Client: Which surface of the target does this antibody Fv cover?

Consultant: A largely helical patch, with adjoining loops, on a bacterial LexA repressor DNA-binding domain-containing protein. All structures and binding effects here are computed predictions, not experimental findings.

Client: Here is the target: MAENLEKPGVPQPARQFTTKQGQYLAFIYNYTAINGRPPSEADMQRYFRTAPPNVHDMILRLDEGGWIERTPGQARSIRVLVPPEELPVLKA

And here is the starting design: VH: EVQLVQSGAEVKKPGESLKISCKGSGYISDDDLFGWVRQMPGKGLEWMGYIIPFRGRTRYSEKFKVQVTISADKSISTAYLQWSSLKASDTAMYYCARATELNDFSLIYDVWGQGTLVTVSS VL: DIVMTQTPLSLSVTPGQPASISCRSSQSVVNSEGINFLHWYLQKPGQSPQLLIYEGSKRFSGVPDRFSGSGSGTDFTLKISRVEAEDVGVYYCMQNYQLPYTFGQGTKVEIK

Here is the predicted structure of the unmutated complex.
């Protein structure tokens, strides 16, 4: 969704992800679609050209936000919970 | 322009509690970090930890993990550093700093508060 | 923990002459894409630290071009091509590749 029709005049923030969070979600989705399995944290470090703690913190934030599910301690266990049509276009 | 304004200097006795603040103004992303850095008199800089305002996720240097609590109130763009029981060895300058992505790669401390001098003496 | 070691710890420079400060990390601070998670700060007397150089060699906005950074991996250098009076203070390198983040001991630069 989409707009919310229950309470006119009161904004109802959906669980908005930031621009950067959206890029991670889009990457995980697209990587999985192309490769048939989710990316590892190392794959995300490479793509986003960043350091290990930044990726790990981001994954935990996405999990806390309810946008992914994962099995802690298990590589390549991330599944995006956001419908694909709500994901941003992945930047080059 | 982002600015960080810290609370004023404190003079305390051992055993007292203290909470100092760092208020941000200007554009601050939910992906930014608020870090705390200690500088003991005449000494160098020591990273204490950071908080990410969304859901309050914190990371601590192990040295400070049981000595202080880092927290934030996102609604007023303020981070806090708190002691439950101060020691004389806590006498130092405490800086807060905001880390953000410059050129989309690192979270880099590019904005610093003016510092809060904490003096703990009998 | 990644230990950051600066040399020299103190440097006295004739105005207009170059200065060079070394920072060595006990472990690599470069990622697989070649990004150095090594930054340089200046703390002028009585002031907060200020960012000079980030990611090894990139000048932060407003930093004069007499400041330059170089190096990769474990060995980094900050150079000041012509030291001015306003450059006096303590210079720190800092890594944010691995938790905990760590600073070097600092290099005090003075005018002689």
């Amino acid at each position: 969704m989409a707009e919310n029709l229950e309470k006119p005049g009161v904004p109802q923030p959906a669980r908005q992800f930031t621009t950067k969070q959206g890029q991670y979600l889009a990457f995980i989705y697209n990587y999985t679609a192309i490769n048939g399995r989710p990316p590892s944290e190392a794959d995300m470090q490479r793509y986003f050209r960043t350091a290990p703690p930044n990726v790990h913190d981001m994954i935990l934030r996405l999990d806390e936000g309810g946008w992914i599910e994962r099995t802690p301690g298990q590589a390549r266990s991330i599944r995006v919970l956001v419908p694909p049509e709500e994901l941003p276009v992945l930047k080059a | 322009e982002v600015q960080l304004v810290q609370s004023g200097a404190e003079v305390k006795k051992p055993g007292e509690s203290l909470k100092i603040s760092c208020k941000g103004s200007g554009y601050i992303s939910d992906d930014d970090l608020f870090g705390w850095v200690r500088q003991m008199p005449g000494k160098g800089l020591e990273w204490m930890g950071y908080i990410i305002p969304f859901r309050g996720r914190t990371r601590y240097s192990e040295k400070f993990k049981v000595q202080v609590t880092i927290s934030a109130d996102k609604s007023i763009s303020t981070a806090y550093l708190q002691w439950s029981s101060l020691k004389a060895s806590d006498t130092a300058m405490y800086y807060c700093a905001r880390a953000t992505e410059l050129n989309d790669f690192s979270l880099i401390y590019d904005v610093w508060g003016q510092g809060t001098l904490v003096t703990v003496s009998s | 923990d990644i230990v950051m070691t600066q040399t020299p710890l103190s440097l006295s420079v004739t105005p207009g002459q170059p200065a060079s400060i070394s920072c060595r990390s006990s472990q690599s601070v470069v990622n697989s894409e070649g990004i150095n998670f090594l930054h340089w700060y200046l703390q002028k007397p009585g002031q907060s630290p200020q960012l000079l150089i980030y990611e090894g060699s990139k000048r932060f906005s407003g930093v004069p071009d007499r400041f330059s950074g170089s190096g990769s991996g474990t060995d980094f250098t900050l150079k000041i091509s012509r030291v001015e009076a306003e450059d006096v203070g303590v210079y720190y390198c800092m890594q944010n590749y691995q938790l905990p983040y760590t600073f070097g001991q600092g290099t005090k630069v003075e005018i002689k």

Numbering runs sequentially along each chain, with no antibody scheme. After heavy R57F, does the binder bind the target more or less avidly?

Consultant: Far more avidly, the predictions suggest. In CDR-H2, heavy Arg57 lies against target Leu60 and forms a salt bridge with target Glu64. Phenylalanine gives up the bridge but spreads across target Asp57, Leu60 and Arg61, so a flat, nonpolar ring probably suits this helix face better. Elsewhere, heavy Asp31 gains contact with target Lys20 and heavy Phe54 with target Thr18, while heavy Ile52 and Arg55 lose some packing. This becomes the working design.

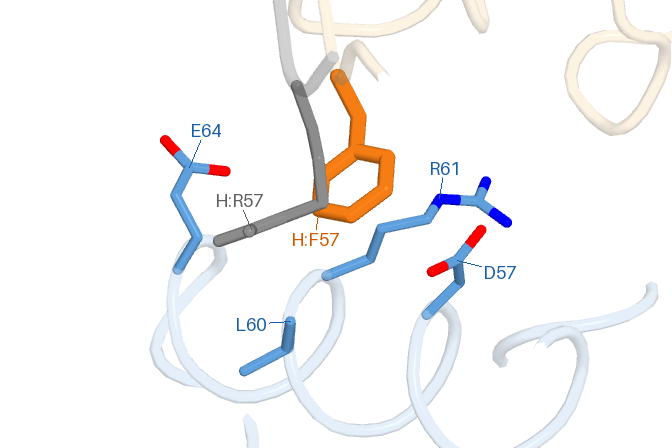
Heavy R57F beside target Asp57, Leu60, Arg61 and Glu64, with the old side chain gray, the new one orange and target residues blue. Here and below, any dashes link polar atoms that lie close in one sampled model; the description keeps to bonds found in a majority of the models.

Client: Hypothetically, would heavy Y50H make this binder worse at binding the target or better?

Consultant: Much worse, as modelled. Heavy Tyr50 in CDR-H2 hydrogen-bonds to target Asp57. With histidine, the binder cannot be placed reliably, so its contacts are unknown. The shorter side chain may fail to reach the carboxylate. The tyrosine stays.

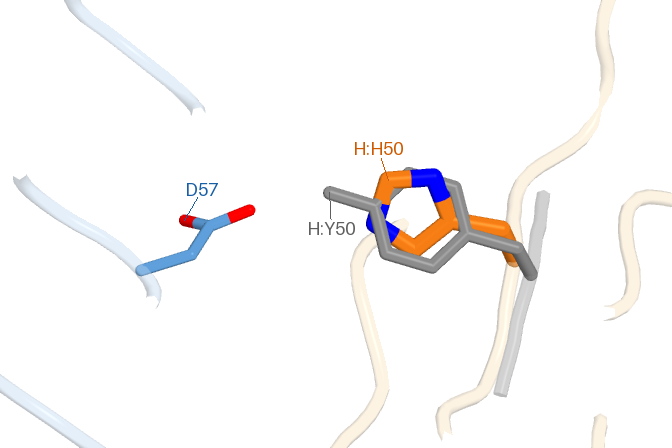
Heavy Y50H beside target Asp57.

Client: Will the target be bound less tightly after heavy D31L?

Consultant: Yes, far less tightly, by prediction. Heavy Asp31 in CDR-H1 nestles against target Thr18 and Lys20, hydrogen-bonds to the threonine and the lysine's backbone, and forms a salt bridge with target Arg61. The variant has no dependable structure, but leucine's side chain can make none of those polar bonds, which is the likely cost. The mutation is dropped.

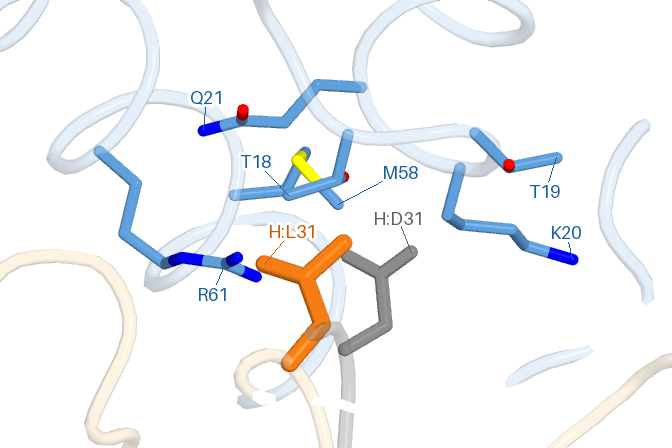
Heavy D31L laid onto the earlier design's pose, near target Thr18, Lys20 and Arg61.

Client: Would the light F37P variant hurt the binder's grip on the target?

Consultant: Yes, it is predicted to weaken binding greatly. Light Phe37 in CDR-L1 rests on the target loop at Thr50 and Ala51. Proline removes that broad ring and may also distort the binder's backbone, though the resulting complex is too uncertain to tell. The working design keeps phenylalanine.

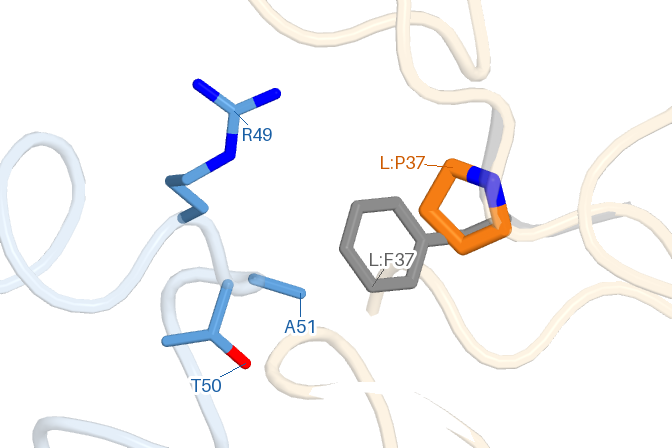
Light F37P overlaid on the earlier pose, beside target Arg49, Thr50 and Ala51.

Client: So if I introduce heavy D31H, does binding go down?

Consultant: Yes, predicted binding drops sharply, and no clear binding arrangement emerges. Histidine can form hydrogen bonds, but it is bulkier than aspartate and lacks the negative charge. Polarity alone seems insufficient for the niche beside target Thr18 and Lys20, so aspartate remains.

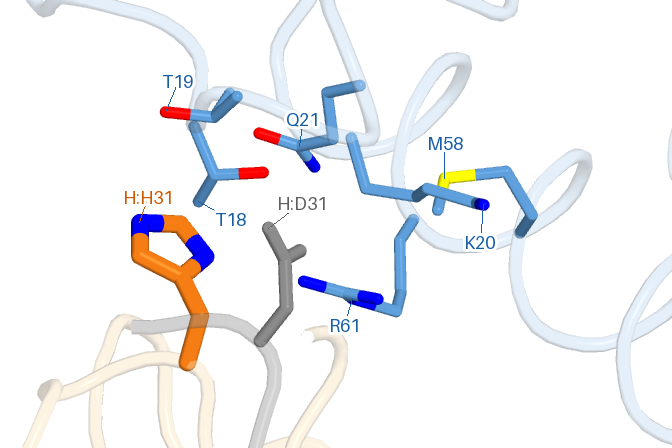
Heavy D31H overlaid on the earlier pose, near target Thr18, Lys20 and Arg61.

Client: Is heavy D104K with light Q98L expected to be affinity-enhancing or affinity-reducing?

Consultant: Expected to be strongly reducing. Heavy Asp104 in CDR-H3 only grazes target Lys20 and Phe48, and light Gln98 in CDR-L3 just brushes target Pro53. Such faint contacts do not explain the loss, and the new ones cannot be read reliably. Reversing a charge near target Lys20 could be unfavorable, but neither mutation is isolated. Both are left out.

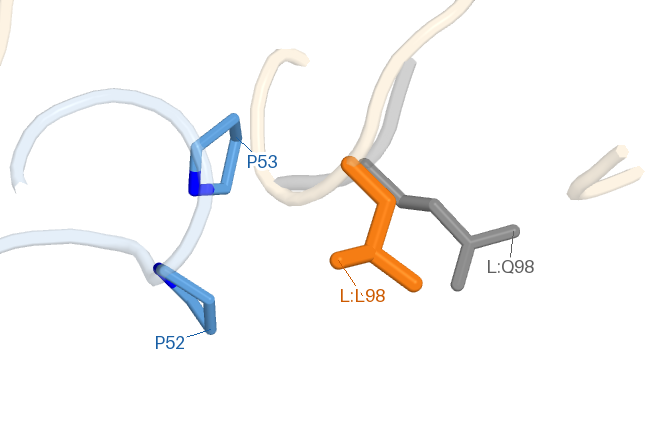
Light Q98L overlaid on the earlier pose, beside target Pro52 and Pro53.

Client: After heavy D31Y and heavy E101D, does the binder hold the target more or less avidly?

Consultant: Far less avidly, it seems from the prediction, which leaves the binder's placement unsettled. Tyrosine puts a large ring where heavy Asp31 makes its close hydrogen bonds. In CDR-H3, heavy Glu101 lies along target Lys20 and pairs with its charge, and aspartate keeps the charge with less reach. Either mutation could be responsible, and neither is kept.

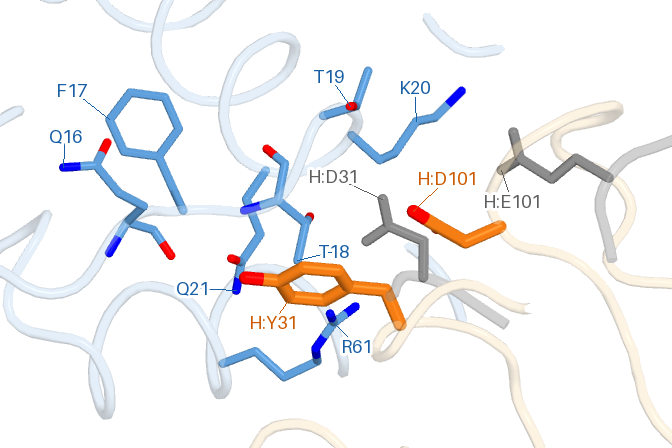
Heavy D31Y and E101D overlaid on the earlier pose, near target Thr18, Lys20 and Arg61.

Client: Would light F37Y with light N96D make this binder worse or better?

Consultant: Much worse, by prediction, with no trustworthy complex to inspect. Tyrosine adds a hydroxyl to the ring that meets target Thr50 and Ala51. Light Asn96 in CDR-L3 scarcely reaches target Ala51, and aspartate puts a charge there. Burying either group without a partner could be costly, but their effects cannot be separated. The working design is unchanged.

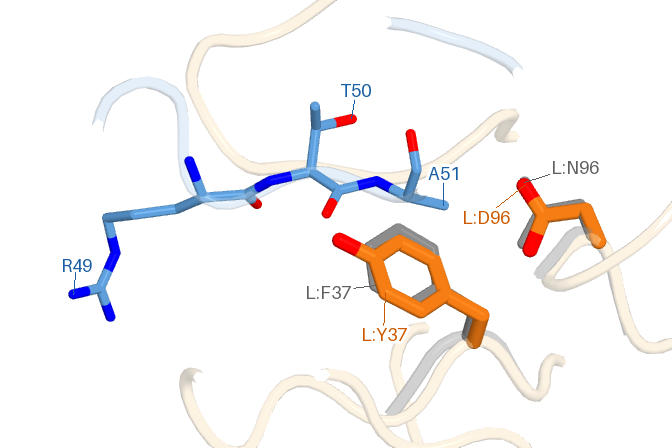
Light F37Y and N96D overlaid on the earlier pose, beside target Arg49, Thr50 and Ala51.

Client: Will the target be held less tightly after heavy R55H?

Consultant: Yes, far less tightly, as computed. Heavy Arg55 in CDR-H2 forms a salt bridge with target Glu64. Histidine leans on target Arg61 instead, and heavy Asp31 loses its bridge to that arginine. Being mostly neutral, histidine surrenders a charge pair without making a new one, which may be the trouble. It is not adopted.

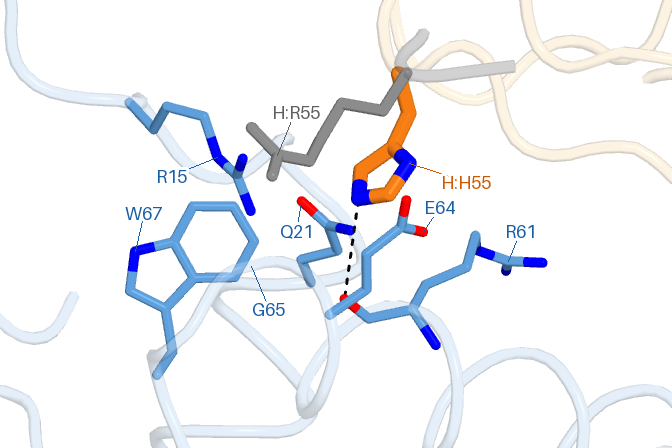
Heavy R55H among target Arg61, Glu64, Gly65 and Trp67.

Client: Would heavy E101A hurt the binder's grip?

Consultant: Yes, the modelled grip weakens greatly. Alanine has neither the length to lie along target Lys20 nor the charge to pair with it. The variant's contacts are uncertain, but this lone mutation suggests that heavy Glu101 matters in its own right, and the glutamate stays.

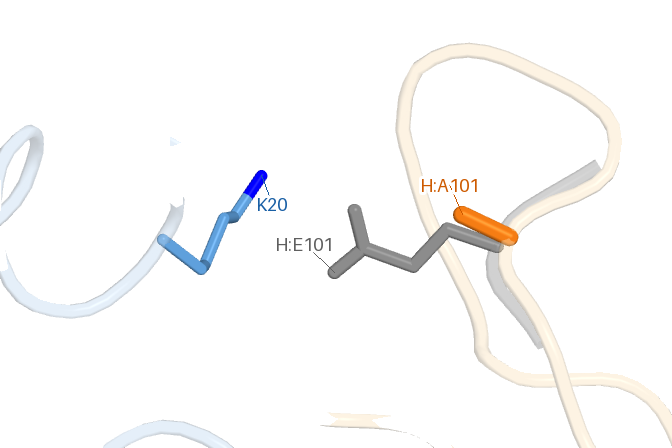
Heavy E101A overlaid on the earlier pose, beside target Lys20.

Client: So if I introduce heavy I52L, does binding go down?

Consultant: Yes, computed binding falls steeply. Heavy Ile52 in CDR-H2 sits against target Arg61, and so does leucine. The losses lie nearby: heavy Asp31 loses its hydrogen bond to the backbone of target Lys20, heavy Phe54 leaves target Thr18, and heavy Phe57 leaves target Arg61. Moving the side chain's branch point apparently unsettles its neighbors. This design is set aside.

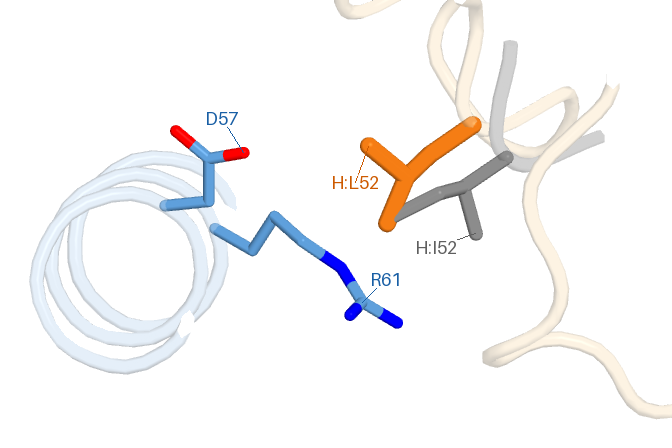
Heavy I52L beside target Asp57 and Arg61.

Client: Is light N31I expected to enhance affinity or reduce it?

Consultant: Expected to reduce it greatly. Light Asn31 in CDR-L1 hydrogen-bonds to the backbone of target Thr50. Isoleucine replaces that bond with packing against target Arg49 and Thr50. The exchange probably leaves a polar backbone group without its partner, which nonpolar contact does not make up for. Asparagine is retained.

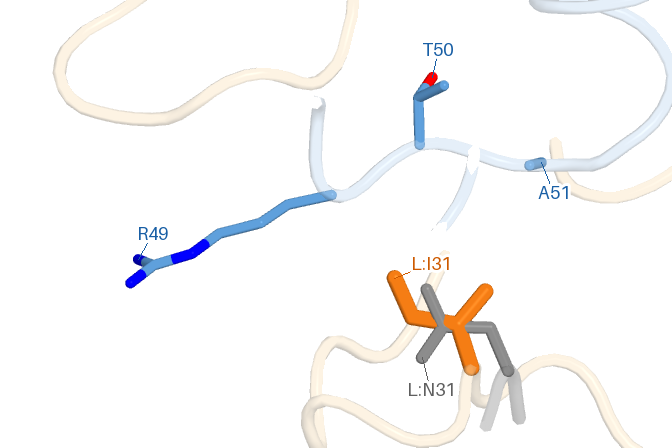
Light N31I beside target Arg49, Thr50 and Ala51.

Client: After light F37Y and light N96H, is binding more or less avid?

Consultant: Far less avid, the prediction suggests, and the binding geometry is unresolved. Histidine adds bulk where light Asn96 skims target Ala51, while tyrosine again alters the ring over target Thr50 and Ala51. Both designs containing light F37Y fare badly, which casts suspicion on the hydroxyl without isolating it. Neither mutation is carried forward.

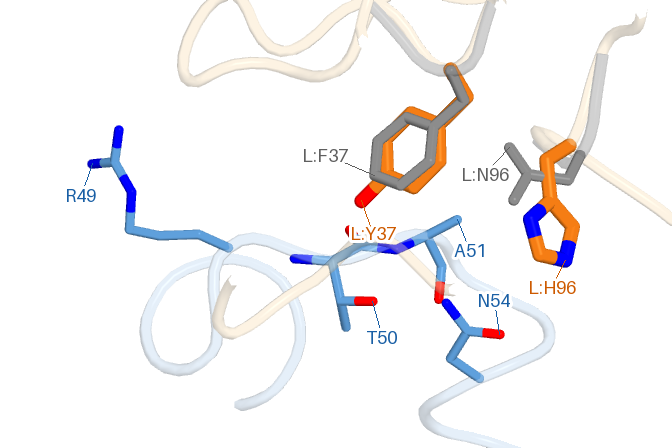
Light F37Y and N96H overlaid on the earlier pose, near target Thr50, Ala51 and Asn54.

Client: Hypothetically, would heavy F54Y with heavy R59I make binding worse or better?

Consultant: Much worse, as modelled. In CDR-H2 of the working design, heavy Phe54 touches target Thr18 and Trp67, while heavy Arg59 lies against target Asp57 in a salt bridge. Isoleucine cannot make that bridge, a plausible cost, but the tyrosine's hydroxyl may contribute too, and no reliable structure settles it. Both are dropped.

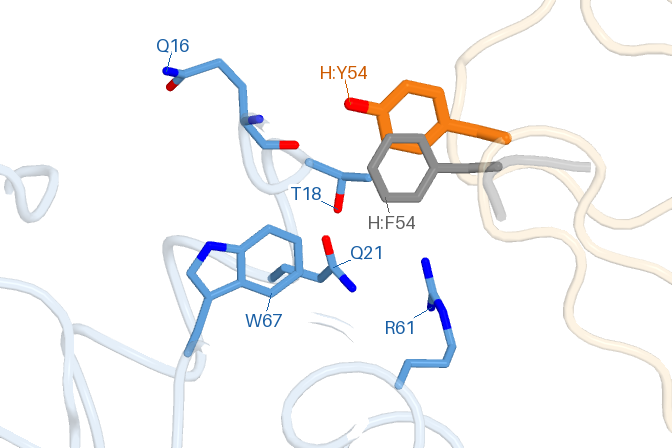
Heavy F54Y overlaid on the earlier pose, near target Thr18, Arg61 and Trp67.

Client: Will the target be bound less tightly after light F37H and light L99I?

Consultant: Yes, far less tightly, according to the prediction. Histidine offers target Thr50 and Ala51 a smaller, more polar ring than phenylalanine. Light Leu99 in CDR-L3 rests against target Pro53, and isoleucine branches differently. Either could spoil a close nonpolar fit, though the new contacts remain unclear. The working design stands.

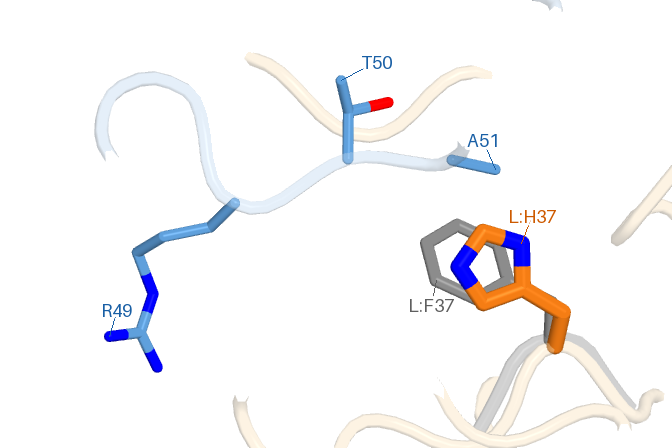
Light F37H overlaid on the earlier pose, beside target Arg49, Thr50 and Ala51.

Client: Would the heavy Y50L variant loosen the binder's grip?

Consultant: Yes, it is expected to weaken binding severely, and the binder finds no convincing position. Leucine's side chain cannot hydrogen-bond to target Asp57. Taken with the histidine design, this suggests the site needs tyrosine's reach and hydroxyl together, so heavy Tyr50 stays.

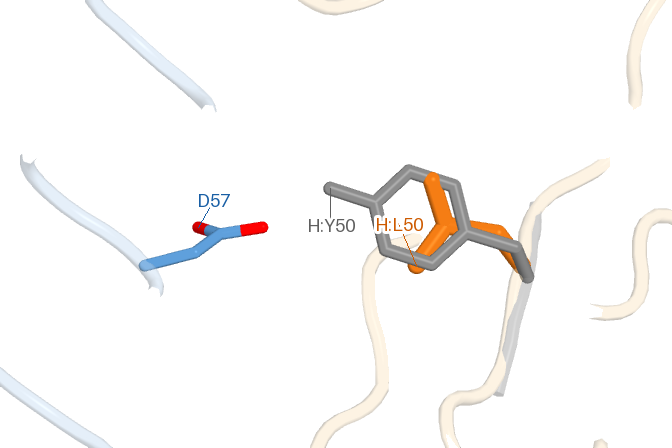
Heavy Y50L overlaid on the earlier pose, beside target Asp57.

Client: So if I introduce heavy I52F, does binding go down?

Consultant: No, predicted binding goes up. Like isoleucine, phenylalanine sits against target Arg61, and an aromatic face may suit arginine's flat, charged group better than an aliphatic chain does. Heavy Arg55 also gains contact with target Trp67. Heavy Asp31 loses its salt bridge to target Arg61, so its hydrogen bonds probably matter more than that bridge. Heavy I52F joins R57F in the working design.

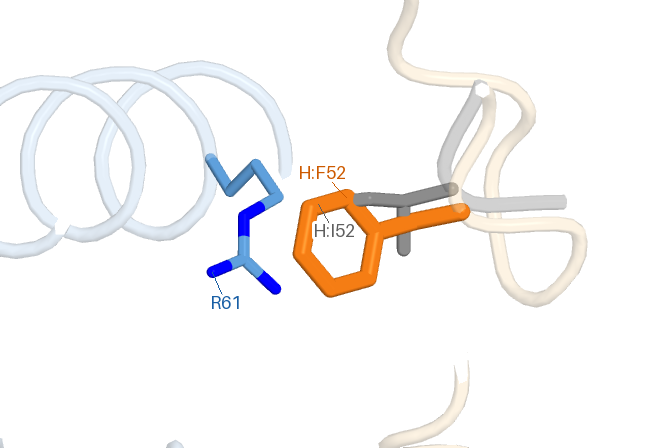
Heavy I52F beside target Arg61.

Client: Is heavy F54N with heavy R55D expected to be affinity-enhancing or affinity-reducing?

Consultant: Expected to be enhancing. Heavy Phe54 presses against target Thr18, which asparagine only brushes. Heavy Arg55 contacts target Glu64, Gly65 and Trp67, with a salt bridge to the glutamate, whereas aspartate settles against target Arg61 and pairs with its charge. Giving that arginine an acidic partner again may outweigh the lost contacts, although neither mutation can take the credit alone. Both enter the working design.

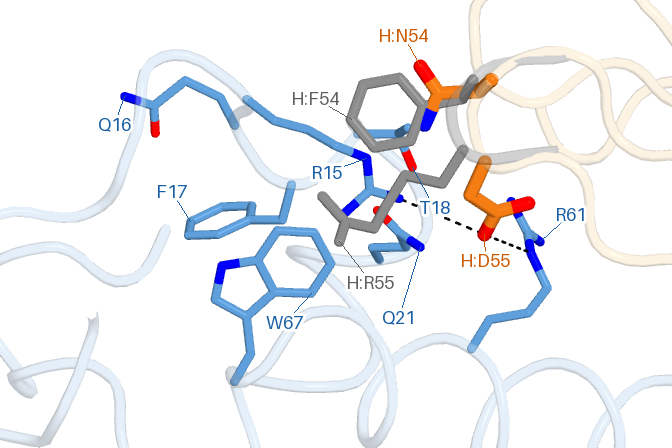
Heavy F54N and R55D near target Thr18, Arg61 and Trp67.

Client: Which design comes out best overall?

Consultant: This one, carrying heavy I52F, F54N, R55D and R57F. It is predicted to bind far better than the starting design, and its interface is modelled with confidence. Its sequence is: VH: EVQLVQSGAEVKKPGESLKISCKGSGYISDDDLFGWVRQMPGKGLEWMGYIFPNDGFTRYSEKFKVQVTISADKSISTAYLQWSSLKASDTAMYYCARATELNDFSLIYDVWGQGTLVTVSS VL: DIVMTQTPLSLSVTPGQPASISCRSSQSVVNSEGINFLHWYLQKPGQSPQLLIYEGSKRFSGVPDRFSGSGSGTDFTLKISRVEAEDVGVYYCMQNYQLPYTFGQGTKVEIK

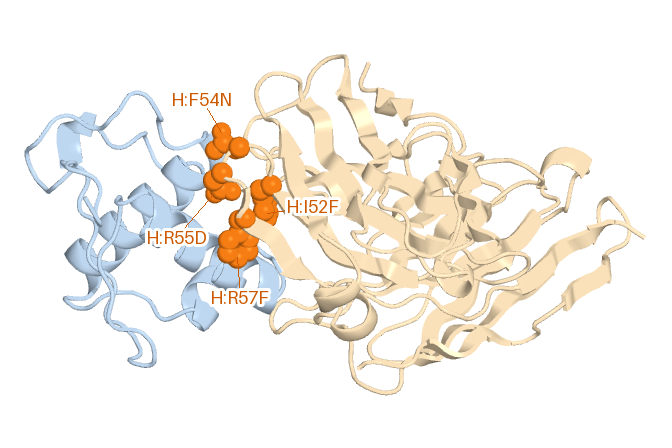
The whole final complex, with the target pale blue, the binder pale orange and side chains that differ from the start as orange spheres.

Client: What does this target want from a binder?

Consultant: Along the target helix bearing Asp57, Leu60 and Arg61, the predictions favor aromatic rings at heavy positions 52 and 57, with polar partners around them. Heavy Tyr50 and Arg59 engage target Asp57, and heavy Asp55, favored together with heavy Asn54, pairs with target Arg61. Near target Thr18 and Lys20, they favor the small, hydrogen-bonding heavy Asp31 and the longer, acidic heavy Glu101. Across target Thr50 to Pro53, they favor light Asn31 for its hydrogen bond to the backbone, with light Phe37, Tyr97 and Leu99 supplying close packing.

They argue against trading those hydrogen bonds for nonpolar bulk, trimming heavy Glu101 to alanine, or using histidine at heavy positions 31, 50 or 55. Every design that replaces light Phe37 fares badly, and even a mutation as mild as heavy I52L carries a large predicted cost.